The target is a discoidin domain-containing protein from the Terrabacteria group, and the binder is a 73-residue minibinder.

Target sequence: MNILDRANYSDVTISPQQDPEPQPRPNLALGKPATASTSAGSTPGLAVDGNVSTRWGSERTDDQWFQVDLGAPTSVRGVTMLWEAAYARSYALQVSDDGTSWRDVRSTTAGAGGVETVDFAPTTTRYVRMPGIQRATQYGYSLWEFQVH

Starting binder sequence: DEEFEKIMEEAKEYLTEKQLKFIFELMEKIAKSKDPEKEYQKARKYLRKNVKDEEMLFYFEKFLAIFMLYLMQ

The two are predicted to dock like this:
Amino acid sequence: MNILDRANYSDVTISPQQDPEPQPRPNLALGKPATASTSAGSTPGLAVDGNVSTRWGSERTDDQWFQVDLGAPTSVRGVTMLWEAAYARSYALQVSDDGTSWRDVRSTTAGAGGVETVDFAPTTTRYVRMPGIQRATQYGYSLWEFQVH
Amino acid sequence: DEEFEKIMEEAKEYLTEKQLKFIFELMEKIAKSKDPEKEYQKARKYLRKNVKDEEMLFYFEKFLAIFMLYLMQ
Repeated sequence: MNILDRANYSDVTISPQQDPEPQPRPNLALGKPATASTSAGSTPGLAVDGNVSTRWGSERTDDQWFQVDLGAPTSVRGVTMLWEAAYARSYALQVSDDGTSWRDVRSTTAGAGGVETVDFAPTTTRYVRMPGIQRATQYGYSLWEFQVH
Repeated sequence: DEEFEKIMEEAKEYLTEKQLKFIFELMEKIAKSKDPEKEYQKARKYLRKNVKDEEMLFYFEKFLAIFMLYLMQ
């Protein structure tokens, strides 16, 4: 039995007011090299492998980051994070052309966990980074997926 | 579609039929909402407050998050 039929999901196609230009949201980070400040028994690549059942996890301090190398200058306009229970209450999203000089494109002190999509003005960049500022739990940050749009 | 269906079929390995019905009702409410992201976060808050079994909460949150990711595509 299709789980979507039980959830009455067939009505999704009748929501034309969502966006008159509904674009697929390609994940520009899929399969790209990922690095992080630390990894606690997992690797950063597990957050960009397209497998929502694998995750990256950091050590247990507020000052941790996750980043992805898109491989070339790329126009980006947003990030979707699929947080595990160990999410960030405060974090920034940063971009870089060289992987060493970073500028903020967004920050928040109201991170909610779960699936969070953060949009920002389109910018051309090669690297995208999420530096955590304050953990929401006593555990490290953990992401099932980090997508760039 | 195919990947989403595989993941939801996996949910049957971890959730009882009553638990599946419960999570499906949350998904339906989210999908029918004028603001699905707000409804999703409301559902998460409800689950974290009311579901005491950590393993069940983990799977509810996981499958709800997967549903939400699919819905946003």

Every structure and every effect on binding described here comes from a structure prediction model, not from a laboratory test.

### Glu28Ser and Phe67Tyr

This mutant carries two changes, Glu28Ser in helix 2 and Phe67Tyr in helix 4, and its predicted affinity is about level with the parent sequence, which here is the starting design. Neither binder residue has a steady contact with the target before or after. Ser removes a negative charge and Tyr adds a hydroxyl, but both changes happen away from the main contacts. The pose shifts a little, and the parent sequence stays as it was.

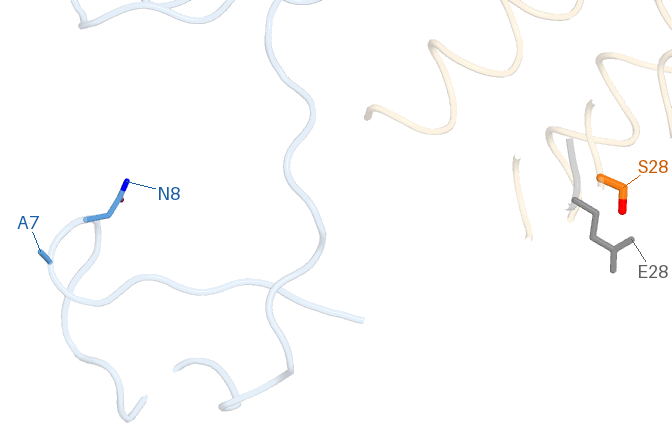
Close-up of Glu28Ser, with the old side chain in gray, the new one in orange, and target residues Ala7 and Asn8 in blue. These views use one predicted model apiece and draw its polar contacts as dashes; the text goes by what most predictions agree on, which may be fewer bonds.

### Lys62Trp

Lys62 sits in helix 4, and the change to Trp leaves predicted binding essentially unchanged. In the parent sequence, Lys62 hydrogen-bonds to target Ser53 and packs against Ser53 and Trp144. Trp62 keeps that packing and swaps the hydrogen bond for one to the backbone of target Val52. One set of contacts replaces a similar one, which probably explains the tie. The parent sequence is kept.

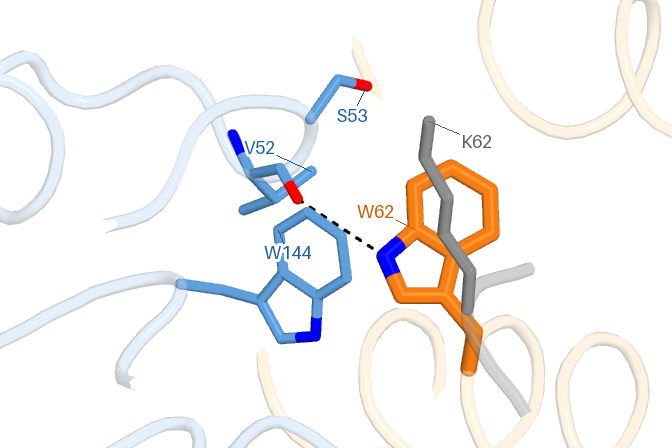
Close-up of Lys62Trp, with target residues Val52, Ser53 and Trp144.

### Arg44Ser

The single change here is Arg44Ser in helix 3, and the mutant underperforms the parent sequence in silico. Arg44 reaches the target with a hydrogen bond to the backbone of Ala112 and packs on Gly113 and Gly114. With Ser44, the model no longer settles on a convincing placement of the binder. Ser is much shorter than Arg, so it likely cannot replace those contacts. The parent sequence keeps Arg44.

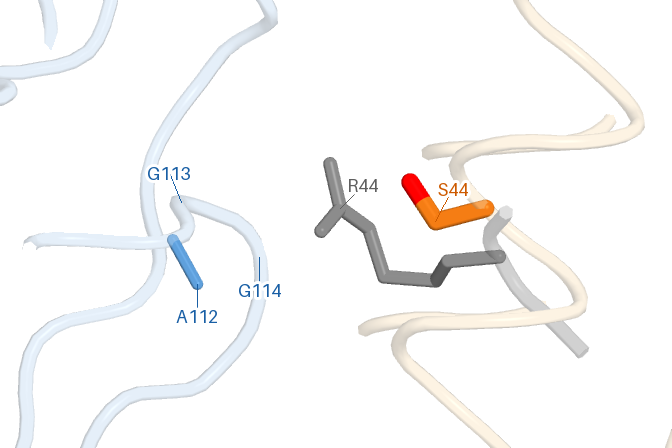
Close-up of Arg44Ser, with target residues Ala112, Gly113 and Gly114.

### Glu28Asp and Lys32Tyr

Both changes lie in helix 2: Glu28Asp shortens an acidic side chain, and Lys32Tyr trades a positive charge for an aromatic ring. The predicted effect is neutral. Neither position holds a steady target contact in either version. The pose shifts, and binder Met72 loses its packing on target Val115, apparently without a cost large enough to change the ranking. The parent sequence goes on unchanged.

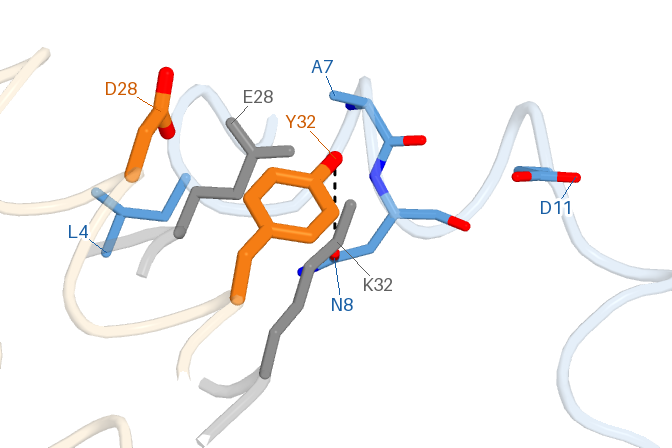
Close-up of Lys32Tyr and Glu28Asp, with target residues Leu4, Ala7, Asn8 and Asp11.

### Met8Phe

Met8Phe replaces a flexible hydrophobic side chain in helix 1 with an aromatic one, and it is predicted to boost binding. Residue 8 has no steady target contact before or after. Elsewhere, as the pose shifts, binder Leu69 begins to pack on target Val115 while Met72 stops doing so. That is an exchange rather than a clear gain, so the contacts don't explain the improvement. This mutant becomes the new parent sequence.

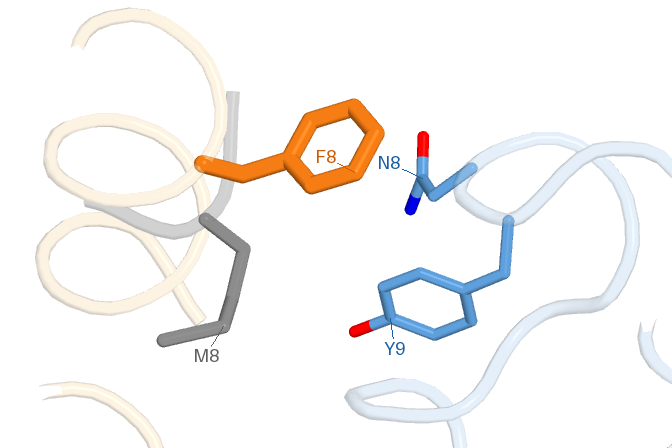
Close-up of Met8Phe, with the old binder laid onto the new pose and target residues Asn8 and Tyr9.

### Asp1Lys

Asp1 lies in the loop at the start of the binder, and Asp1Lys reverses its charge. The mutant scores level with the parent sequence. Neither Asp1 nor Lys1 touches the target steadily. The pose shifts enough for binder Ala65 to pack on target Leu82, but this small added contact brings no predicted benefit. The change is not carried forward.

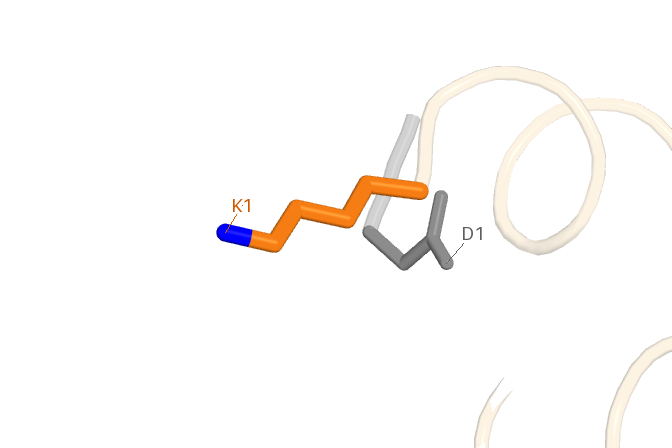
Close-up of Asp1Lys, with the old binder laid onto the new pose and no target residue close enough to be drawn.

### Lys34Arg and Leu69Phe

Here Lys34Arg, in a loop, joins Leu69Phe, in helix 4, and predicted affinity stays about the same. Residue 34 makes no steady target contact in either form. Residue 69 changes a great deal: Leu69 packs only on target Val115, whereas Phe69 packs on Val52, Thr80, Leu82, Val115, Glu145 and Gln147. The binder also settles into a different pose, so the wider contact may be offset by losses that the contacts don't reveal. The parent sequence retains Lys34 and Leu69.

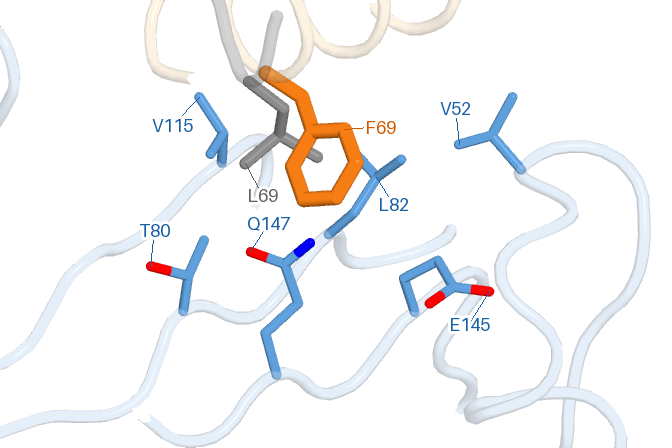
Close-up of Leu69Phe, with the old binder laid onto the new pose and target residues Val52, Thr80, Leu82, Val115, Glu145 and Gln147.

### Ser33Ala

Ser33Ala removes a hydroxyl from a loop residue, and the prediction shows no meaningful difference in binding. Residue 33 has no steady contact with the target as either Ser or Ala. The pose shifts slightly, but no contact is reported gained or lost. With no polar partner on the target to lose, a neutral result is reasonable. The parent sequence is unchanged.

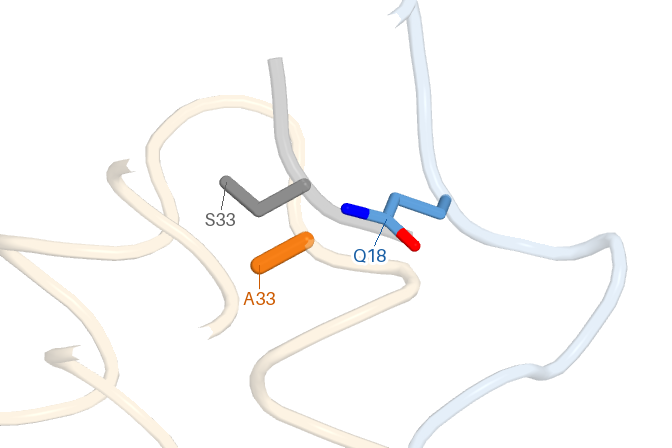
Close-up of Ser33Ala, with target residue Gln18.

### Glu3Lys, Ala31Lys and Leu69Phe

Three changes come together: Glu3Lys in helix 1, Ala31Lys in helix 2 and Leu69Phe in helix 4. The mutant outperforms the parent sequence in silico and replaces it. Phe69 again spreads over target Val52, Thr80, Leu82, Val115, Glu145 and Gln147, where Leu69 reached only Val115. Glu3 gives up its packing on Val52, and Lys31, like Ala31, has no steady contact.

The broad aromatic contact is a plausible contributor. Yet Leu69Phe beside Lys34Arg gave no gain in this same parent sequence, so the two Lys changes may matter too.

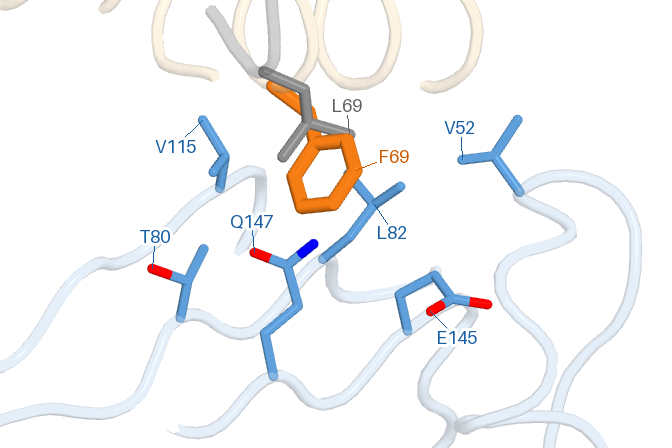
Close-up of Leu69Phe, with target residues Val52, Thr80, Leu82, Val115, Glu145 and Gln147.

### Ile7Trp, Tyr40Asp and Ala65Tyr

This mutant combines Ile7Trp in helix 1, Tyr40Asp in helix 3 and Ala65Tyr in helix 4, and its predicted affinity decreases sharply. In the parent sequence, Ile7 only grazes target Val52, Tyr40 packs on Val115 and hydrogen-bonds to its backbone, and Ala65 packs on Gly114. After the changes, the model gives no trustworthy pose. Asp40 lacks the aromatic ring that covered Val115, which may contribute, but the three changes cannot be separated. The parent sequence stands.

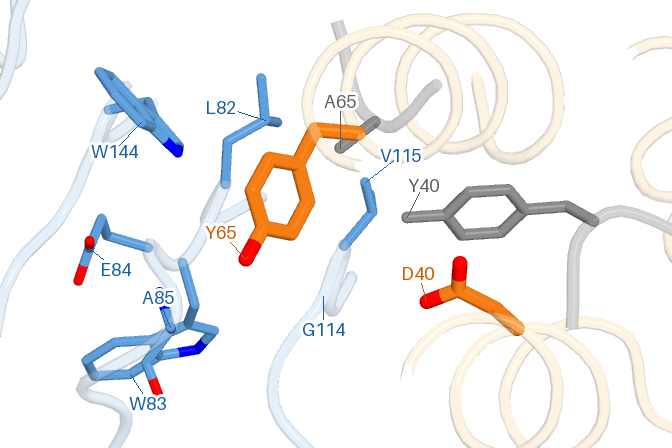
Close-up of Ala65Tyr and Tyr40Asp, with target residues Leu82, Trp83, Glu84, Ala85, Gly114, Val115 and Trp144.

### Glu28Asp and Lys62Gln

Glu28Asp in helix 2 is paired with Lys62Gln in helix 4, and the predicted effect is positive. Glu28 had only a marginal contact with target Val12 and Ile14, and Asp28 has none that is steady. Lys62 packed on Trp144; Gln62 hydrogen-bonds to Trp144 and packs on Glu84, while binder Phe58 lets go of Glu84. The neutral, polar Gln may suit this mixed patch, though the pair is not tested apart. Both changes enter the parent sequence.

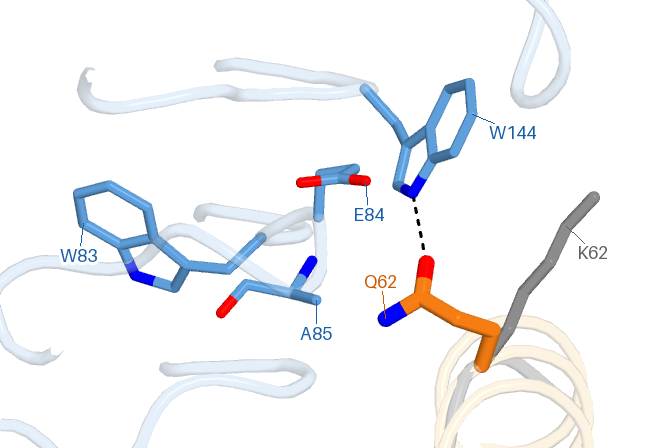
Close-up of Lys62Gln, with target residues Trp83, Glu84, Ala85 and Trp144.

### Asp1Tyr and Phe69Tyr

Asp1Tyr in the first loop and Phe69Tyr in helix 4 make up this mutant, which scores far below the parent sequence. Residue 1 moves from grazing target Met1 to grazing Pro16. Tyr69 keeps every packing contact that Phe69 had and even adds a hydrogen bond to Gln147. On contacts alone this should look no worse, so they don't explain the large predicted loss, and neither change can be singled out. The parent sequence keeps Asp1 and Phe69.

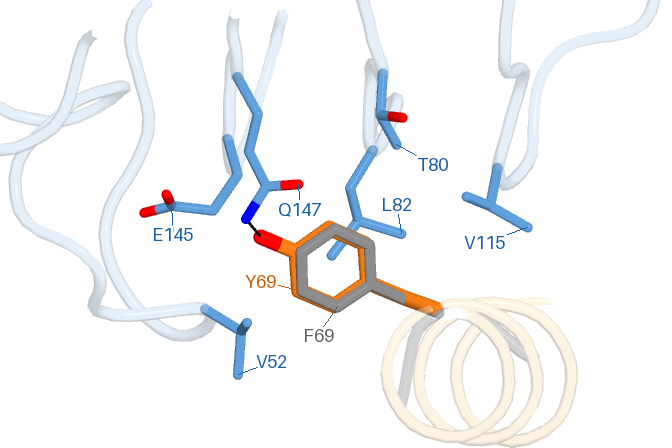
Close-up of Phe69Tyr, with the old binder laid onto the new pose and target residues Val52, Thr80, Leu82, Val115, Glu145 and Gln147.

### Lys34Arg

Tested alone, the loop change Lys34Arg neither raises nor lowers predicted affinity noticeably. Lys34 has no steady target contact, and Arg34 does little more than brush Pro16 and Asp19. Both side chains are positively charged, so the swap is conservative, which fits the neutral result. The parent sequence still has Lys34.

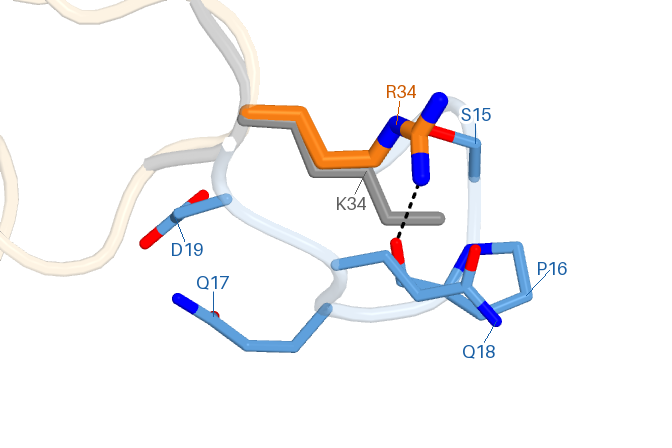
Close-up of Lys34Arg, with the old binder laid onto the new pose and target residues Ser15, Pro16, Gln17, Gln18 and Asp19.

### Lys34Arg and Phe58Ile

Lys34Arg returns, now with Phe58Ile in helix 4, and together they are predicted to boost binding. Arg34 makes no steady contact here. Phe58 packed on target Ala85, while the smaller Ile58 barely reaches it. Meanwhile binder Gln62 gains a hydrogen bond to the backbone of Trp83. Less bulk at 58 may let Gln62 engage better. Since Lys34Arg alone was neutral in this parent sequence, the gain points to Phe58Ile or to the combination. The mutant becomes the parent sequence.

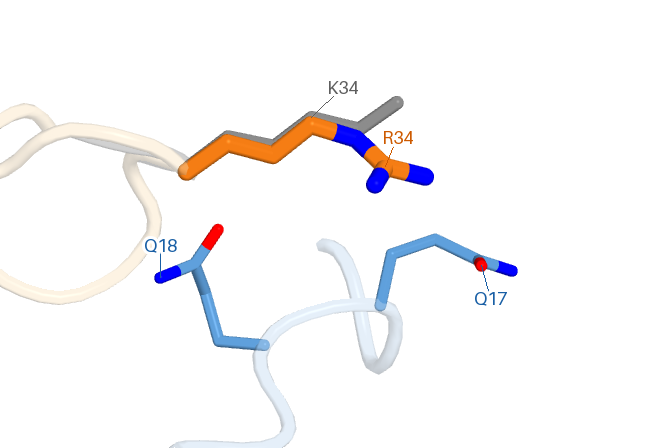
Close-up of Lys34Arg, with the old binder laid onto the new pose and target residues Gln17 and Gln18.

### Phe69His and Gln73Tyr

Phe69His in helix 4 and Gln73Tyr in the terminal loop are made together, and the predicted effect is strongly negative. Phe69 packs on target Val52, Thr80, Leu82, Val115, Glu145 and Gln147, and Gln73 hydrogen-bonds to Gln147. With both replaced, the predicted placement becomes unreliable. His is more polar than Phe and may suit the hydrophobic part of this site less well, but Gln73Tyr could share the blame. The parent sequence is retained.

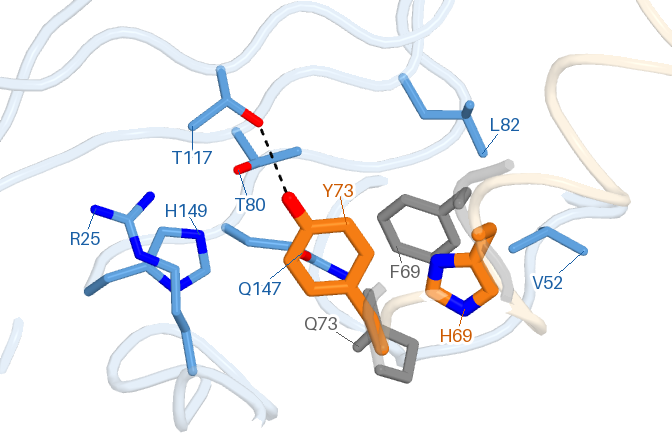
Close-up of Phe69His and Gln73Tyr, with target residues Arg25, Val52, Thr80, Leu82, Thr117, Gln147 and His149.

### Phe4Tyr and Arg44Phe

With Phe4Tyr in helix 1 and Arg44Phe in helix 3, the mutant ranks alongside the parent sequence. Residue 4 has no steady target contact in either form. Arg44 hydrogen-bonds to the backbone of target Ala112 and Gly113; Phe44 loses those bonds but packs on Gly113 and Gly114. Binder Arg48 also picks up a hydrogen bond to the backbone of Ala112. These new contacts probably compensate for the lost ones. Neither change is adopted.

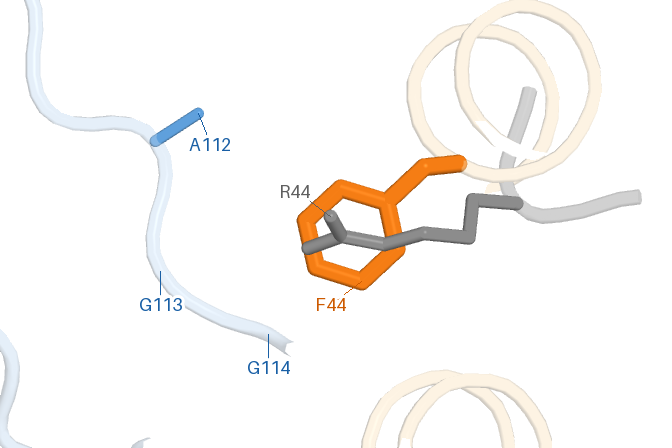
Close-up of Arg44Phe, with target residues Ala112, Gly113 and Gly114.

### Pro36Arg and Phe67Tyr

Pro36Arg in helix 3 is combined with Phe67Tyr in helix 4, and predicted affinity increases. Pro36 had no steady contact, whereas Arg36 forms a salt bridge with target Glu21. Residue 67 stays out of steady contact. Binder Lys3 starts packing on Asn51, while Tyr70 leaves Val52. The pairing of opposite charges at Arg36 is the likeliest help, although Phe67Tyr is not ruled out. Both changes join the parent sequence.

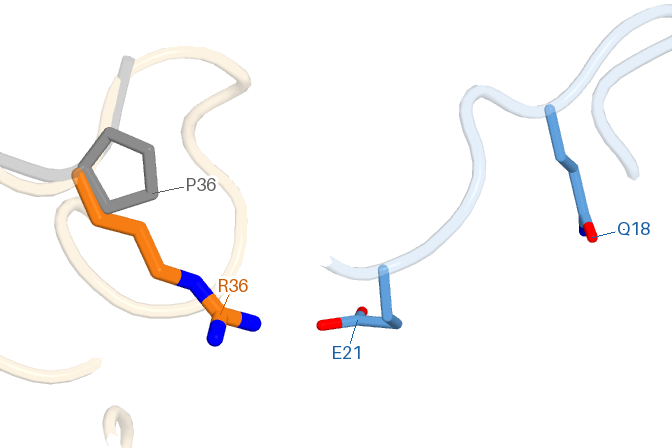
Close-up of Pro36Arg, with target residues Gln18 and Glu21.

### Met27Trp and Phe69Gln

Met27Trp in helix 2 and Phe69Gln in helix 4 give a mutant that falls far below the parent sequence in predicted binding. Met27 has no steady target contact. Phe69 packs on target Val52, Thr80, Leu82, Glu145 and Gln147, and after the changes no dependable pose remains. Gln lacks an aromatic ring to cover that surface, a plausible cause, though Met27Trp may also do harm. The parent sequence is left alone.

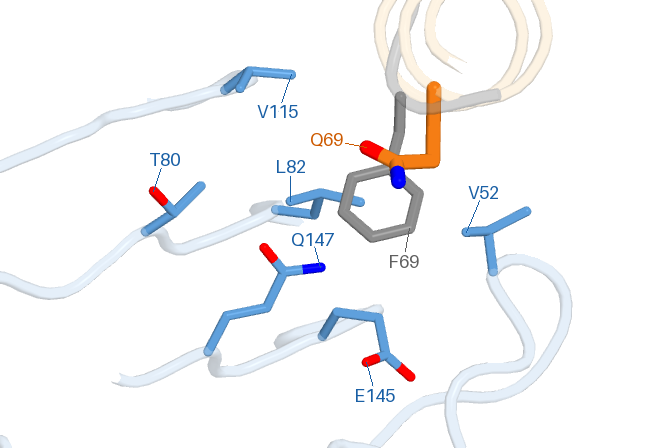
Close-up of Phe69Gln, with target residues Val52, Thr80, Leu82, Val115, Glu145 and Gln147.

### Asp28Glu and Gln62Lys

Asp28Glu in helix 2 and Gln62Lys in helix 4 restore two residues of the starting design, and the mutant scores below the parent sequence. Residue 28 has no steady contact either way. Gln62 hydrogen-bonds to Trp144 and to the backbone of Trp83, and packs on Glu84 and Ala85; Lys62 only packs on Trp144. Binder Lys3 also loses Asn51. The lost polar contacts plausibly explain the drop, but the two changes remain unseparated. The parent sequence survives.

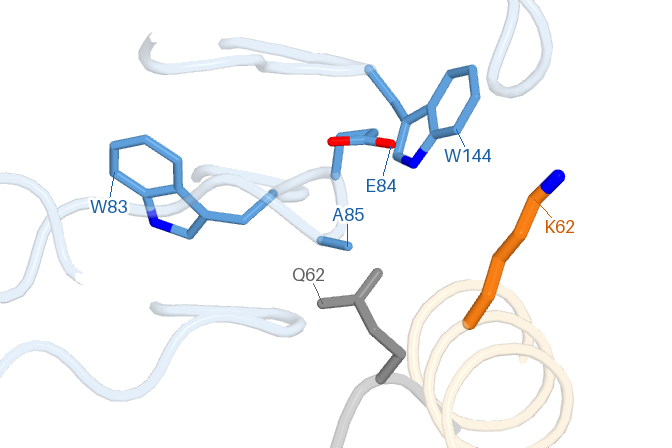
Close-up of Gln62Lys, with target residues Trp83, Glu84, Ala85 and Trp144.

### The final design

The overall best is the mutant that added Pro36Arg and Phe67Tyr, and its predicted affinity is far above that of the starting design.

Final binder sequence: DEKFEKIFEEAKEYLTEKQLKFIFELMDKIKKSRDREKEYQKARKYLRKNVKDEEMLIYFEQFLAIYMFYLMQ

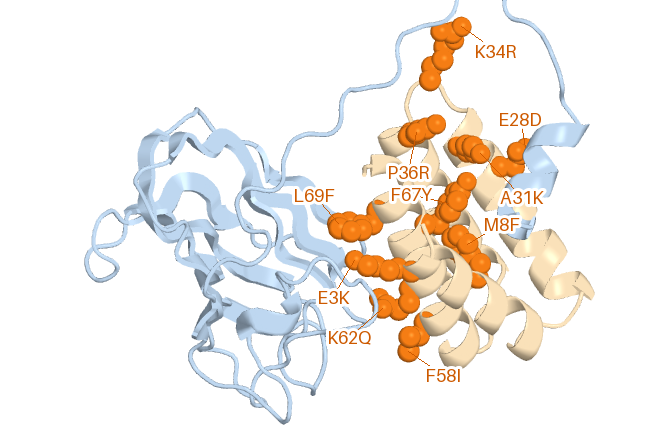
The whole final complex, with the target in pale blue, the binder in pale orange, and the side chains that differ from the start as orange spheres.

### What this target wants from a binder

The predictions favor Phe at binder position 69, where it covers target Val52, Thr80 and Leu82 and reaches Glu145 and Gln147. Tyr, His and Gln there all coincide with large predicted losses, though each came with a second change. Even Phe brought no gain in one pairing, so broad contact alone is no guarantee.

At position 62, near target Trp83, Glu84 and Trp144, Gln is favored over Lys, with the caveat that residue 28 changed alongside it both times. A smaller side chain at 58 seems compatible with that arrangement.

Position 44 needs reach or bulk beside target Ala112, Gly113 and Gly114. Arg works, Phe appears tolerated, and Ser is too small. Nearby, Tyr40 packs on Val115 and hydrogen-bonds to its backbone, and Ala65 fits against Gly114; replacing both, along with Ile7, is predicted to be very costly. Met68 and Met72 also pack on Val115 in the final design, but neither was varied.

Positive charge suits the acidic edge of the target. In the final model, Arg36 pairs with Glu21 and Arg34 with Asp19, although Lys34Arg alone was neutral. Lys3 hydrogen-bonds to the backbone of Gly50 and packs on Asn51.

The predictions advise against giving up the aromatic surface at 69 or shortening the side chain at 44. Changes away from the interface often do little, but Met8Phe shows that they can still matter for reasons the contacts don't show.